Side-chain edits in a minibinder against a HesB/YadR/YfhF-family protein

The starting design is a 74-residue helical minibinder that rests mainly its third helix against the target, a HesB/YadR/YfhF-family protein from Paenibacillaceae (possibly one domain of it). Nothing here was measured: all structures and binding effects are computational predictions.

Target sequence: MHLRVTAEAIQRFQSDWGYSAGDTVRIFVRYSGFSASGPYSFGIMKDQPQHPAVSETVDGITFFMEENDLWFLDNRELVLDANGEDIVIVHDGMAI

Starting binder sequence: SEYEKQVKFMKKVLKRNRKLVEAVLKNGDAKALAKLENNPDMQSMLAFWVHKLGLPPDTSFVTALKIVVKVANQ

Folding the sequences together gives this model.
């Protein structure tokens, strides 16, 4: 299982989300209720690691997922990417 | 096991948020609900259990929370 953050995403995170070196950023599974894309989405926010299972550090910013969220990855890669000004999360070739 | 770790996580999250959970489930407290919805551990925990229990994908946050509380009390 791997977490990857593209160069395009890191630029968006630094410019539009205000993230900088020393920040720790959690990706977590959200239960958002019904939607056209299904009941689950990913949330992204600054948080402190408790039991991180996967992580990626780019430009001094550490992105991580907690152990309790790994079930959703199903041994696949998660990629934080950008489509223009929007952050997109790609899980096994699908944007979520 | 993965299941046992998730049960421990569930009980920890519910215990830490007991007052907010009670305010939502007993009183329908909208401010408490908003706080729970913005809590990443609460969201992560509910996502797992909706999946694990095979609940309908359009189950509301409050309904899912009610069901998970019942599971924790068994």
């Amino acid at each position: 299982m791997h977490l990857r953050v593209t160069a395009e995403a890191i630029q968006r995170f630094q410019s539009d989300w205000g993230y900088s070196a020393g920040d720790t950023v959690r990706i977590f599974v959200r239960y958002s209720g019904f939607s056209a894309s299904g009941p689950y989405s990913f949330g992204i926010m600054k948080d402190q690691p408790q039991h991180p299972a996967v992580s990626e550090t780019v430009d001094g910013i550490t992105f991580f997922m907690e152990e309790n969220d790994l079930w959703f990855l199903d041994n696949r890669e998660l990629v934080l990417d950008a489509n223009g000004e929007d952050i997109v999360i790609v899980h096994d070739g699908m944007a979520i | 096991s993965e299941y046992e770790k998730q049960v421990k996580f569930m009980k920890k999250v519910l215990k830490r948020n007991r007052k907010l959970v009670e305010a939502v489930l007993k009183n329908g407290d909208a401010k408490a609900l908003a706080k729970l919805e913005n809590n990443p551990d609460m969201q992560s925990m509910l996502a797992f259990w909706v999946h694990k229990l095979g609940l309908p994908p359009d189950t509301s946050f409050v309904t899912a929370l009610k069901i998970v509380v019942k599971v924790a009390n068994q």

Along binder helix 3, Pro40 lies against target Phe28 and Met45, Asp41 forms a salt bridge with target Arg26, and Gln43 and Ser44 supply hydrogen bonds. Binder Ala47, Phe48, Val50 and His51 meet a largely aromatic surface made of target Val29, Tyr31, Tyr40 and Trp71. Helix 1 reaches target Glu67 and Asn68, and the loop after helix 3 touches target Tyr31, Phe34 and Pro39.

Each candidate is made from, and compared with, the best design so far, called the parent. Edits always name binder residues.

1. Is F9L/A64L a favourable change for binding the target? Prediction: No, it is unfavourable, and the parent stays. Binder Leu9 leans on target Asn68 as phenylalanine did. In helix 4, binder Leu64 presses on target Tyr31, which alanine only grazed. That tyrosine gains a hydrogen bond from the backbone of binder Pro57 but loses its packing with binder Ala47, so the added bulk may disturb its fit.

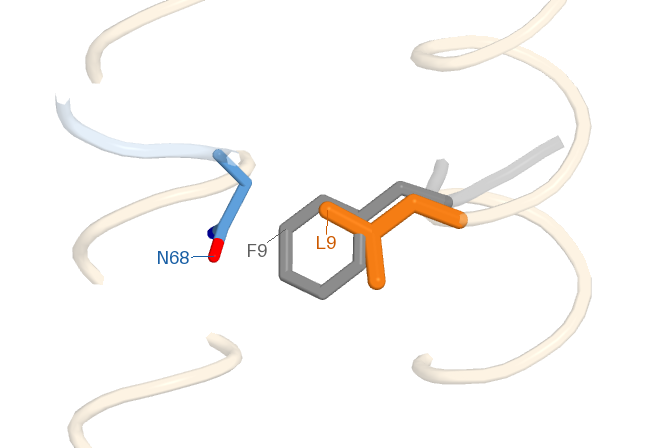
F9L beside target Asn68, with the old side chain gray, the new one orange and the target blue. Only one of the repeated predictions is pictured each time, with dashes for its possible hydrogen bonds; only those that persist from model to model count as bonds in the text.

2. Should D58M/T59S be considered a gain-of-binding variant? Prediction: No, binding is about the same, and the parent is kept. In the binder loop, Met58 takes over aspartate's contact with target Phe34. Binder Ser59 still hydrogen-bonds to target Tyr31 through its own backbone, which plausibly makes the side chain less important. Binder Ser44 loses its backbone bond to target Val29 at no evident net cost.

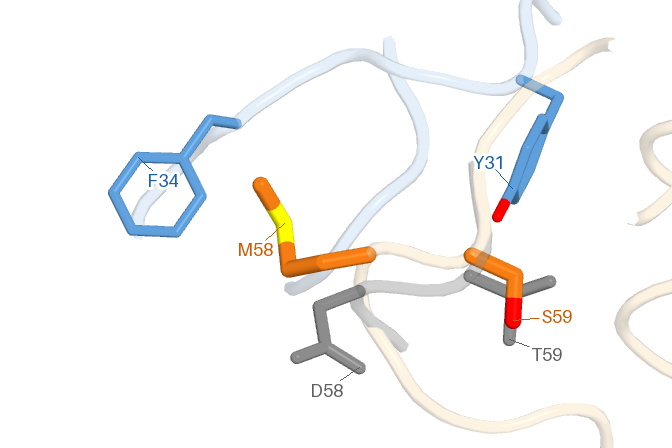
D58M/T59S with target Tyr31 and Phe34.

3. Which label fits A47F/F61Y: beneficial, detrimental or neutral? Prediction: Strongly detrimental, so neither edit is kept. Binder Phe47 retains alanine's contacts with target Val29, Tyr31 and Tyr40 and adds Trp71 and Phe72, while binder Tyr61 settles against target Tyr31. However, binder His51 loses its backbone hydrogen bond to target Tyr40, and binder Pro57 leaves target Pro39. The extra bulk may wedge neighbouring contacts apart.

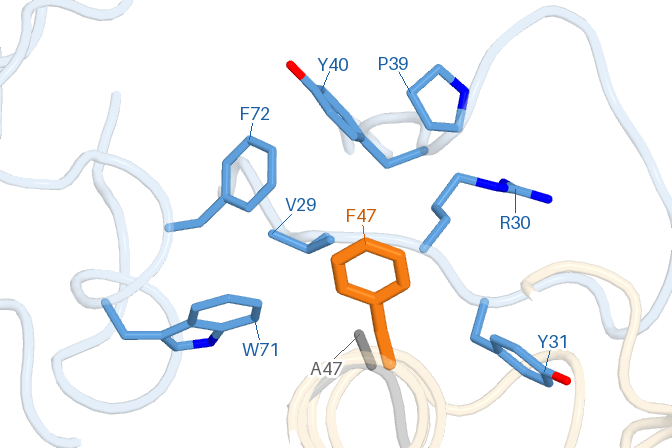
A47F among target Val29, Tyr31, Tyr40, Trp71 and Phe72.

4. Does F48E/S60D reduce the binder's affinity for the target? Prediction: Yes, sharply, and the parent stays. Binder Phe48 originally lies against target Trp71, and binder Ser60 just brushes target Tyr31. The candidate has no reliably modelled bound position, so its contacts are unknown. A carboxylate is probably a poor substitute for a nonpolar ring beside tryptophan, though either edit could contribute.

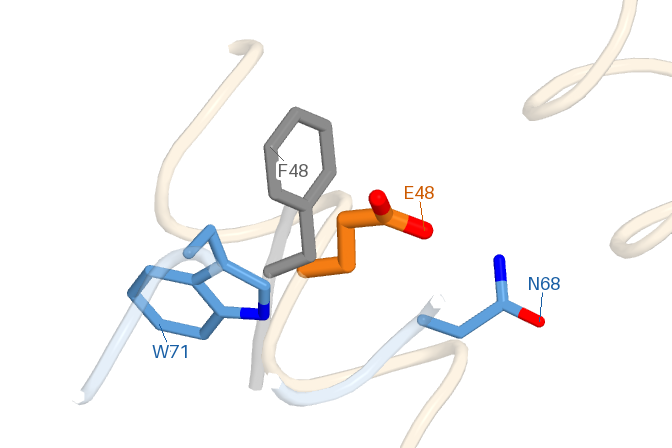
F48E with target Asn68 and Trp71.

5. Is Q6I/A47M likely to gain or lose affinity? Prediction: Likely to lose a great deal, so it is set aside. In the parent, Gln6 hydrogen-bonds to the backbone of target Asn68, and Ala47 nestles against target Val29, Tyr31 and Tyr40. Isoleucine cannot make that side-chain bond, and methionine may be too long for alanine's space. Both ideas are inferences, since no dependable complex emerges.

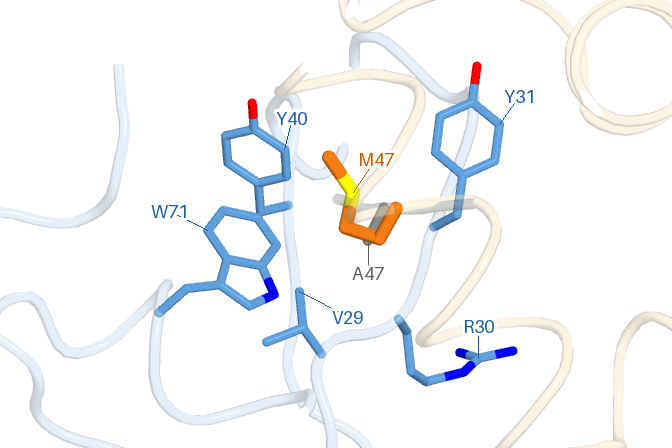
A47M among target Val29, Tyr31, Tyr40 and Trp71.

6. Could you say whether P40F/H51V favours binding? Prediction: It is very unfavourable, and the parent stands. The edits alter both ends of helix 3's contact face, where binder Pro40 meets target Phe28 and Met45, and binder His51 meets target Tyr40 and Trp71. The candidate's placement is uncertain. Phenylalanine may crowd the first site, while the short, branched valine may serve the second poorly.

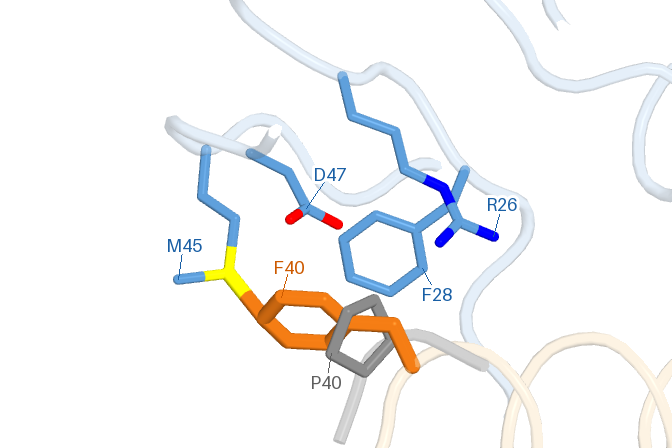
P40F with target Arg26, Phe28, Met45 and Asp47.

7. Does Q43L/A47L count as a gain-of-binding variant? Prediction: No, it loses binding heavily and is dropped. The parent's Gln43 lies along target Phe28 and Arg30 and hydrogen-bonds to the backbone of target Tyr31. Leucine lacks the polar group for that bond, and binder Leu47 needs more room than alanine. The candidate cannot be positioned with confidence, leaving each edit's share unresolved.

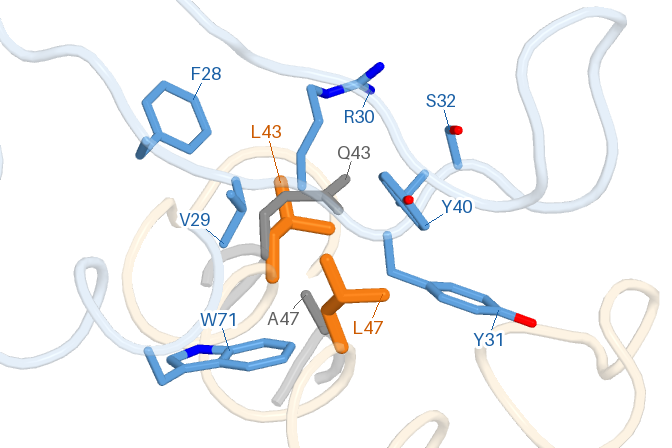
Q43L/A47L with target Phe28, Val29, Arg30, Tyr31 and Tyr40.

8. Is F48T/P57L beneficial, detrimental or neutral? Prediction: Highly detrimental, and the parent is retained. Binder Thr48 still touches target Trp71 and adds hydrogen bonds to it and to target Asn68, while binder Leu57 keeps proline's contact with target Pro39. Elsewhere, binder Gln6 and Ser44 lose their hydrogen bonds to target Asn68 and Arg26, respectively. The new polar contacts apparently cannot make up for those bonds and the missing ring.

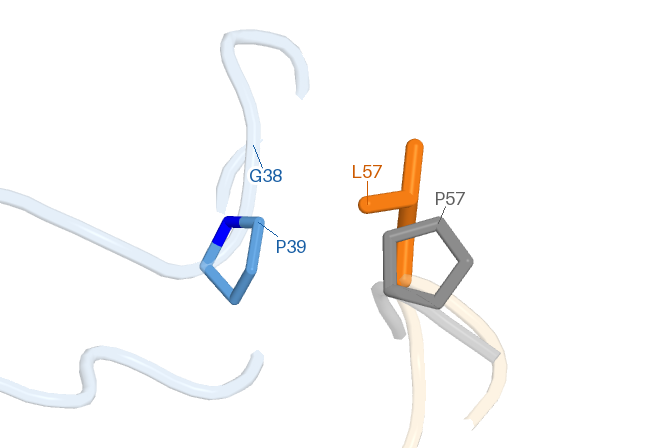
P57L beside target Gly38 and Pro39.

9. Does E2A/A47W lower affinity for the target? Prediction: Yes, greatly, so the parent stays. Binder Glu2 has no lasting contact with the target, whereas binder Ala47 sits close against target Val29, Tyr31 and Tyr40. Crowding by the much larger tryptophan is therefore the likelier cause, although there is no trustworthy model of this complex to confirm it.

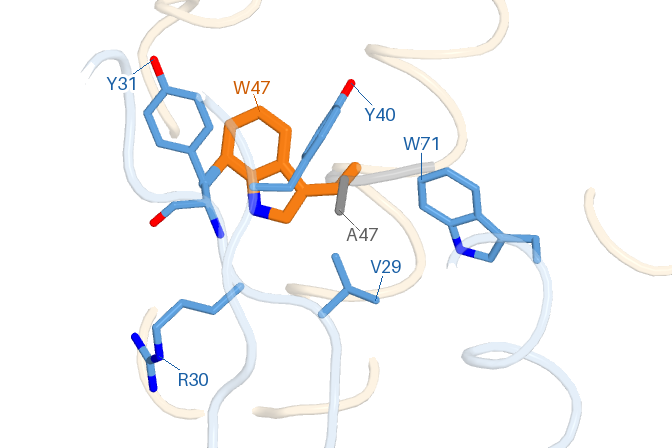
A47W among target Val29, Tyr31, Tyr40 and Trp71.

10. Would you expect A47L/A64I to gain or lose affinity? Prediction: To lose it by a wide margin, and neither edit is carried forward. Both binder alanines border target Tyr31 in the parent, position 47 closely and position 64 only faintly. Enlarging them together may leave that ring too little room, but how this candidate sits on the target remains unclear.

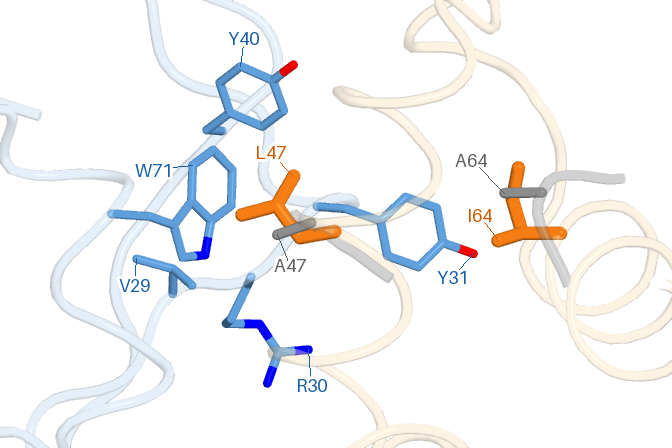
A47L/A64I with target Val29, Tyr31, Tyr40 and Trp71.

11. Is V50F/A64F a favourable change for binding? Prediction: No, it is unfavourable, and the parent holds. Binder Phe50 extends valine's contact with target Tyr31 to Pro39 and Tyr40, and binder Phe64 now rests on Tyr31 too. In exchange, binder Ala47 parts from target Tyr31, and binder Pro57 trades its packing on target Pro39 for a backbone hydrogen bond to that tyrosine. The rings seem to displace existing contacts.

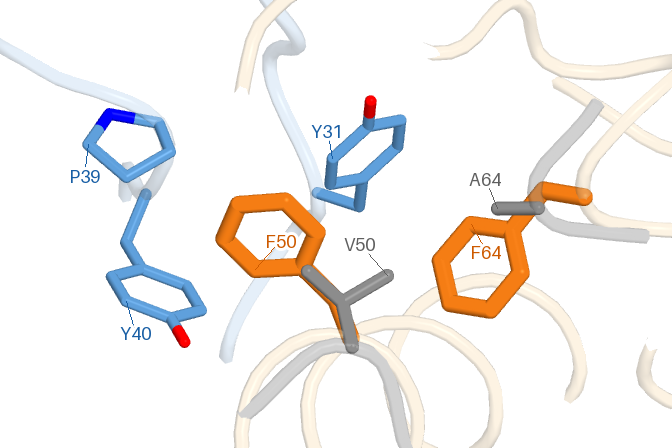
V50F/A64F with target Tyr31, Pro39 and Tyr40.

12. Should K5R/Q43H be considered a gain-of-binding variant? Prediction: Yes, it gains binding and becomes the parent. Binder Arg5 keeps lysine's salt bridge with target Glu67 and also packs against it. Binder His43 preserves glutamine's contacts with target Phe28, Arg30 and the Tyr31 backbone, and both it and binder Leu46 now lean on Tyr31. Binder Ala47 loses that tyrosine, and binder Ser44 its backbone bond to target Val29. Broader packing with the side-chain polar contacts intact may explain the gain, though neither edit is tested alone.

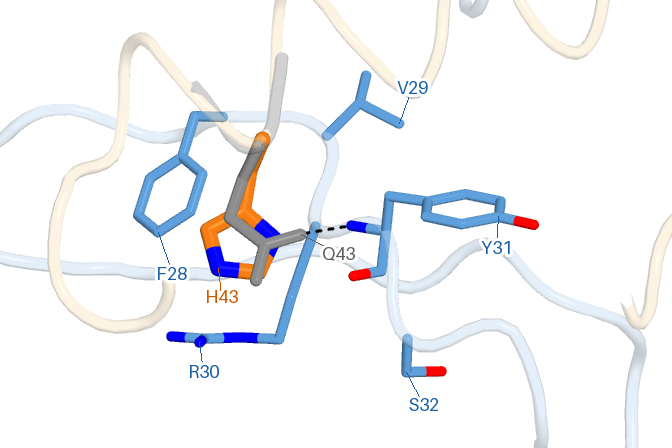
Q43H with target Phe28, Arg30 and Tyr31.

13. Which describes R5P/F9S: beneficial, detrimental or neutral? Prediction: Detrimental, so the parent stays. Binder Pro5 gives up arginine's salt bridge and packing with target Glu67. Binder Ser9 swaps phenylalanine's packing on target Asn68 for a hydrogen bond, while binder Gln6 loses its hold on that residue. Proline, lacking a backbone NH, may also unsettle helix 1.

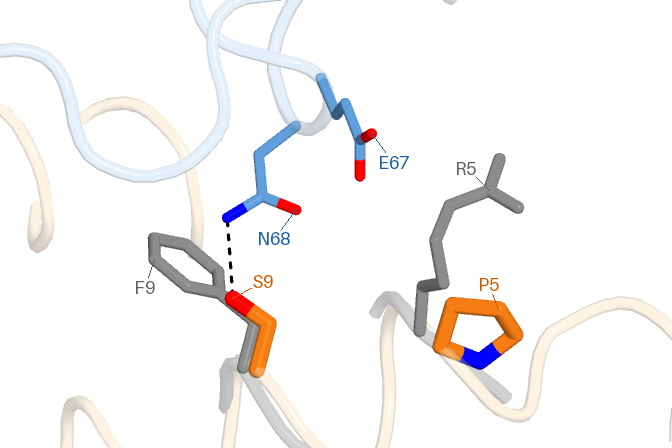
R5P/F9S with target Glu67 and Asn68.

14. Does A47L/T59F reduce the binder's affinity? Prediction: Yes, it reduces it, and the edits are dropped. Binder Leu47 keeps target Val29 and reaches Tyr31, Trp71 and Phe72, but loses alanine's contact with target Tyr40. Binder Phe59 retains the backbone bond to target Tyr31, while binder Pro57 separates from target Pro39. Leucine appears to touch more of the target while fitting it less well.

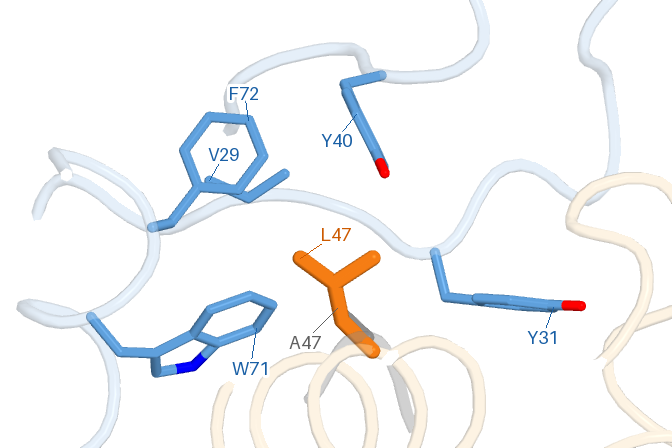
A47L among target Val29, Tyr31, Tyr40, Trp71 and Phe72.

15. Is F48Y/T59V likely to gain or lose affinity? Prediction: Likely neither; affinity probably holds, and the parent is unchanged. Binder Tyr48 lies against target Trp71 as phenylalanine did, suggesting that the shared ring is what counts. Binder Val59 keeps the backbone hydrogen bond to target Tyr31, which does not require threonine's hydroxyl.

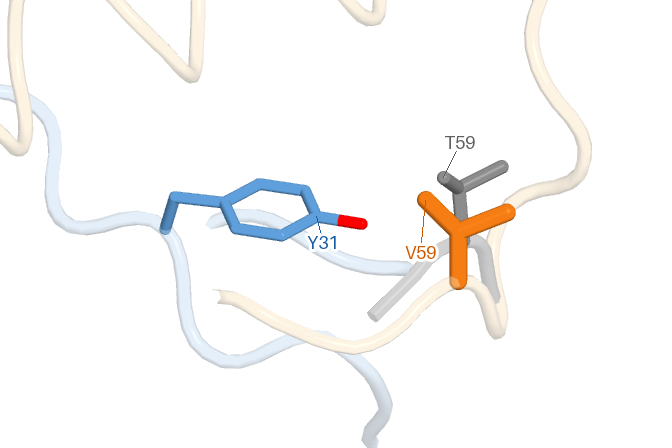
T59V beside target Tyr31.

16. Could you say whether E37L/A47S is favourable for binding? Prediction: Yes, it is favourable, and it becomes the parent. Binder Ser47 keeps alanine's packing with target Val29 and Tyr40. Its hydroxyl hydrogen-bonds to the backbone of target Val29 and Tyr31, and its own backbone bonds to target Tyr40, although binder Leu46 loses contact with Tyr31. In helix 2, binder Leu37 only skims target Arg30, as glutamate did. A small polar group satisfying the target's backbone is a plausible explanation, but the edits are not separated.

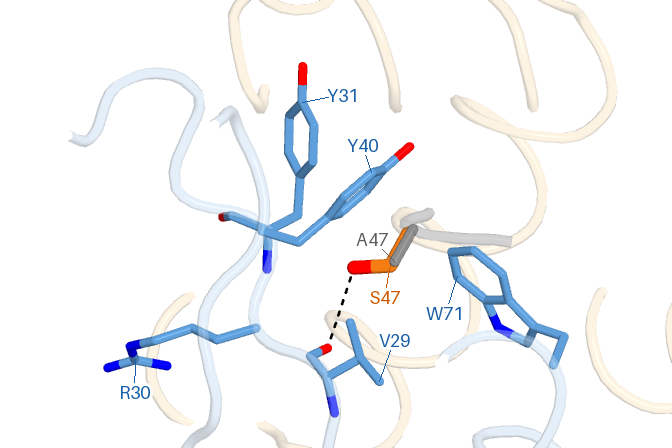
A47S among target Val29, Tyr31, Tyr40 and Trp71.

17. Is F48Y/K52R a gain-of-binding variant? Prediction: No, binding is neutral, and the parent is kept. Binder Tyr48 again reproduces phenylalanine's packing against target Trp71, with no new bond seen for its hydroxyl. At binder position 52, neither lysine nor arginine engages the target consistently, and the charge stays the same.

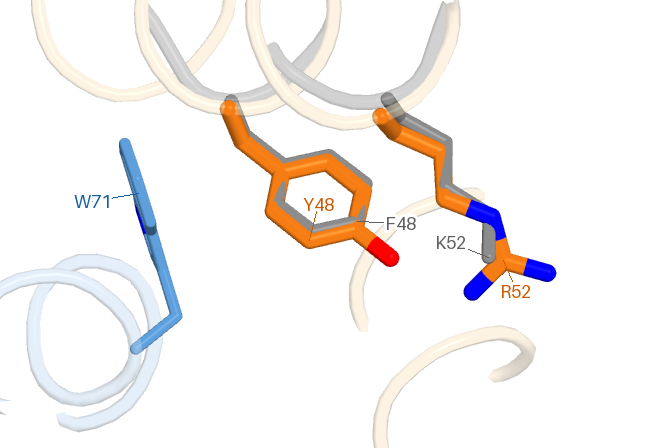
F48Y/K52R with target Trp71.

18. Would you label H43Y/V50W beneficial, detrimental or neutral? Prediction: Severely detrimental, so the parent stays. Binder Tyr43 still lies on target Phe28 and Arg30 but lacks histidine's hydrogen bond to the Tyr31 backbone. Binder Trp50 touches target Tyr31 as valine did, yet binder Thr59 loses its bond to that residue, and binder Gln6 its packing on target Asn68. The larger rings may push hydrogen-bonding partners out of alignment.

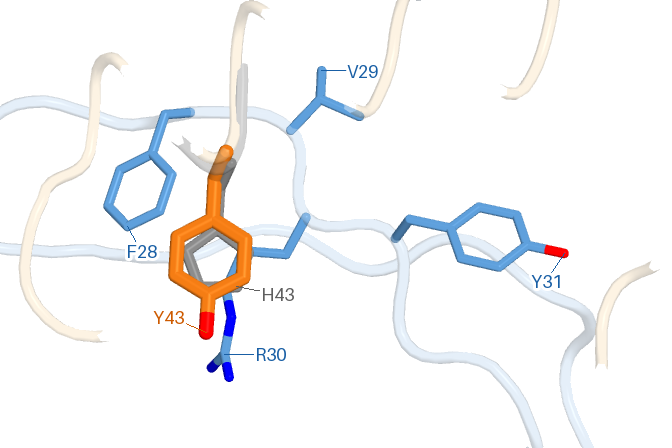
H43Y with target Phe28, Val29, Arg30 and Tyr31.

19. Does E2N/H51I weaken affinity for the target? Prediction: Yes, by a large amount, and the parent is retained. Binder Asn2, like glutamate, scarcely reaches target Trp71. Binder Ile51 packs against target Tyr40 and Trp71, but the hydrogen bond from histidine's backbone to Tyr40 is gone, as is binder Gln6's packing on target Asn68. Branching close to the backbone may shift the helix, which would also fit the earlier result with valine here.

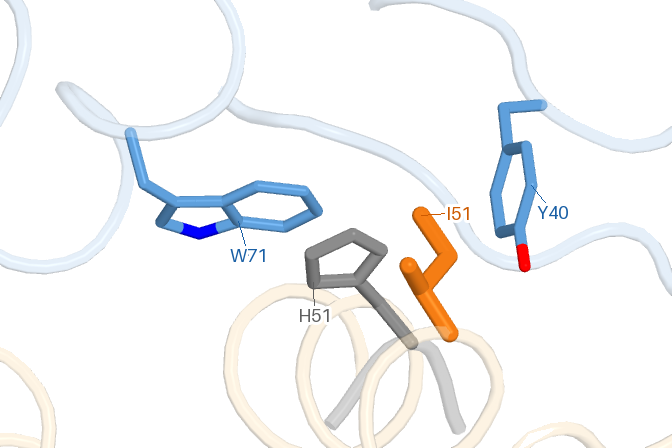
H51I with target Tyr40 and Trp71.

The best design overall carries K5R/E37L/Q43H/A47S. It is predicted to bind far better than the starting design, and its interface is modelled with confidence.

Final binder sequence: SEYERQVKFMKKVLKRNRKLVEAVLKNGDAKALAKLLNNPDMHSMLSFWVHKLGLPPDTSFVTALKIVVKVANQ

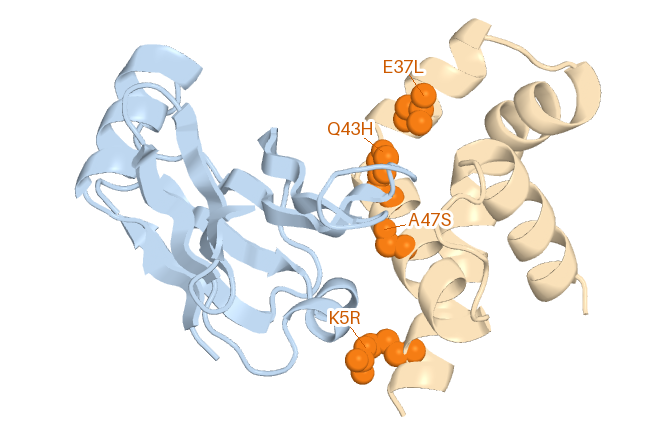
The whole final complex, with the target pale blue, the binder pale orange and the side chains of K5R/E37L/Q43H/A47S as orange spheres.

What this target wants must be inferred from paired edits, but the predictions favour a close fit along binder helix 3 with its hydrogen bonds preserved. At binder position 47 they favour a small side chain, especially serine, which reaches the backbone of target Val29 and Tyr31. At position 43 they favour histidine, which combines packing on target Phe28 and Arg30 with a bond to the Tyr31 backbone. Binder position 48 suits phenylalanine or tyrosine against target Trp71, and position 51 suits histidine beside target Tyr40 and Trp71.

Around this core, the favoured design keeps binder Pro40 against target Phe28 and Met45, binder Asp41 and Ser44 as polar partners for target Arg26, and binder Arg5 paired with target Glu67. Binder Gln6 and Phe9 hold target Asn68. Binder position 59 bonds through its backbone and appears to tolerate serine or valine.

The predictions disfavour candidates with bulky side chains at binder positions 47, 50 or 64, leucine or tyrosine at 43, glutamate or threonine at 48, valine or isoleucine at 51, or proline at 5. Added packing tends to fare poorly when it displaces the binder's existing contacts with target Tyr31, Pro39 and Tyr40.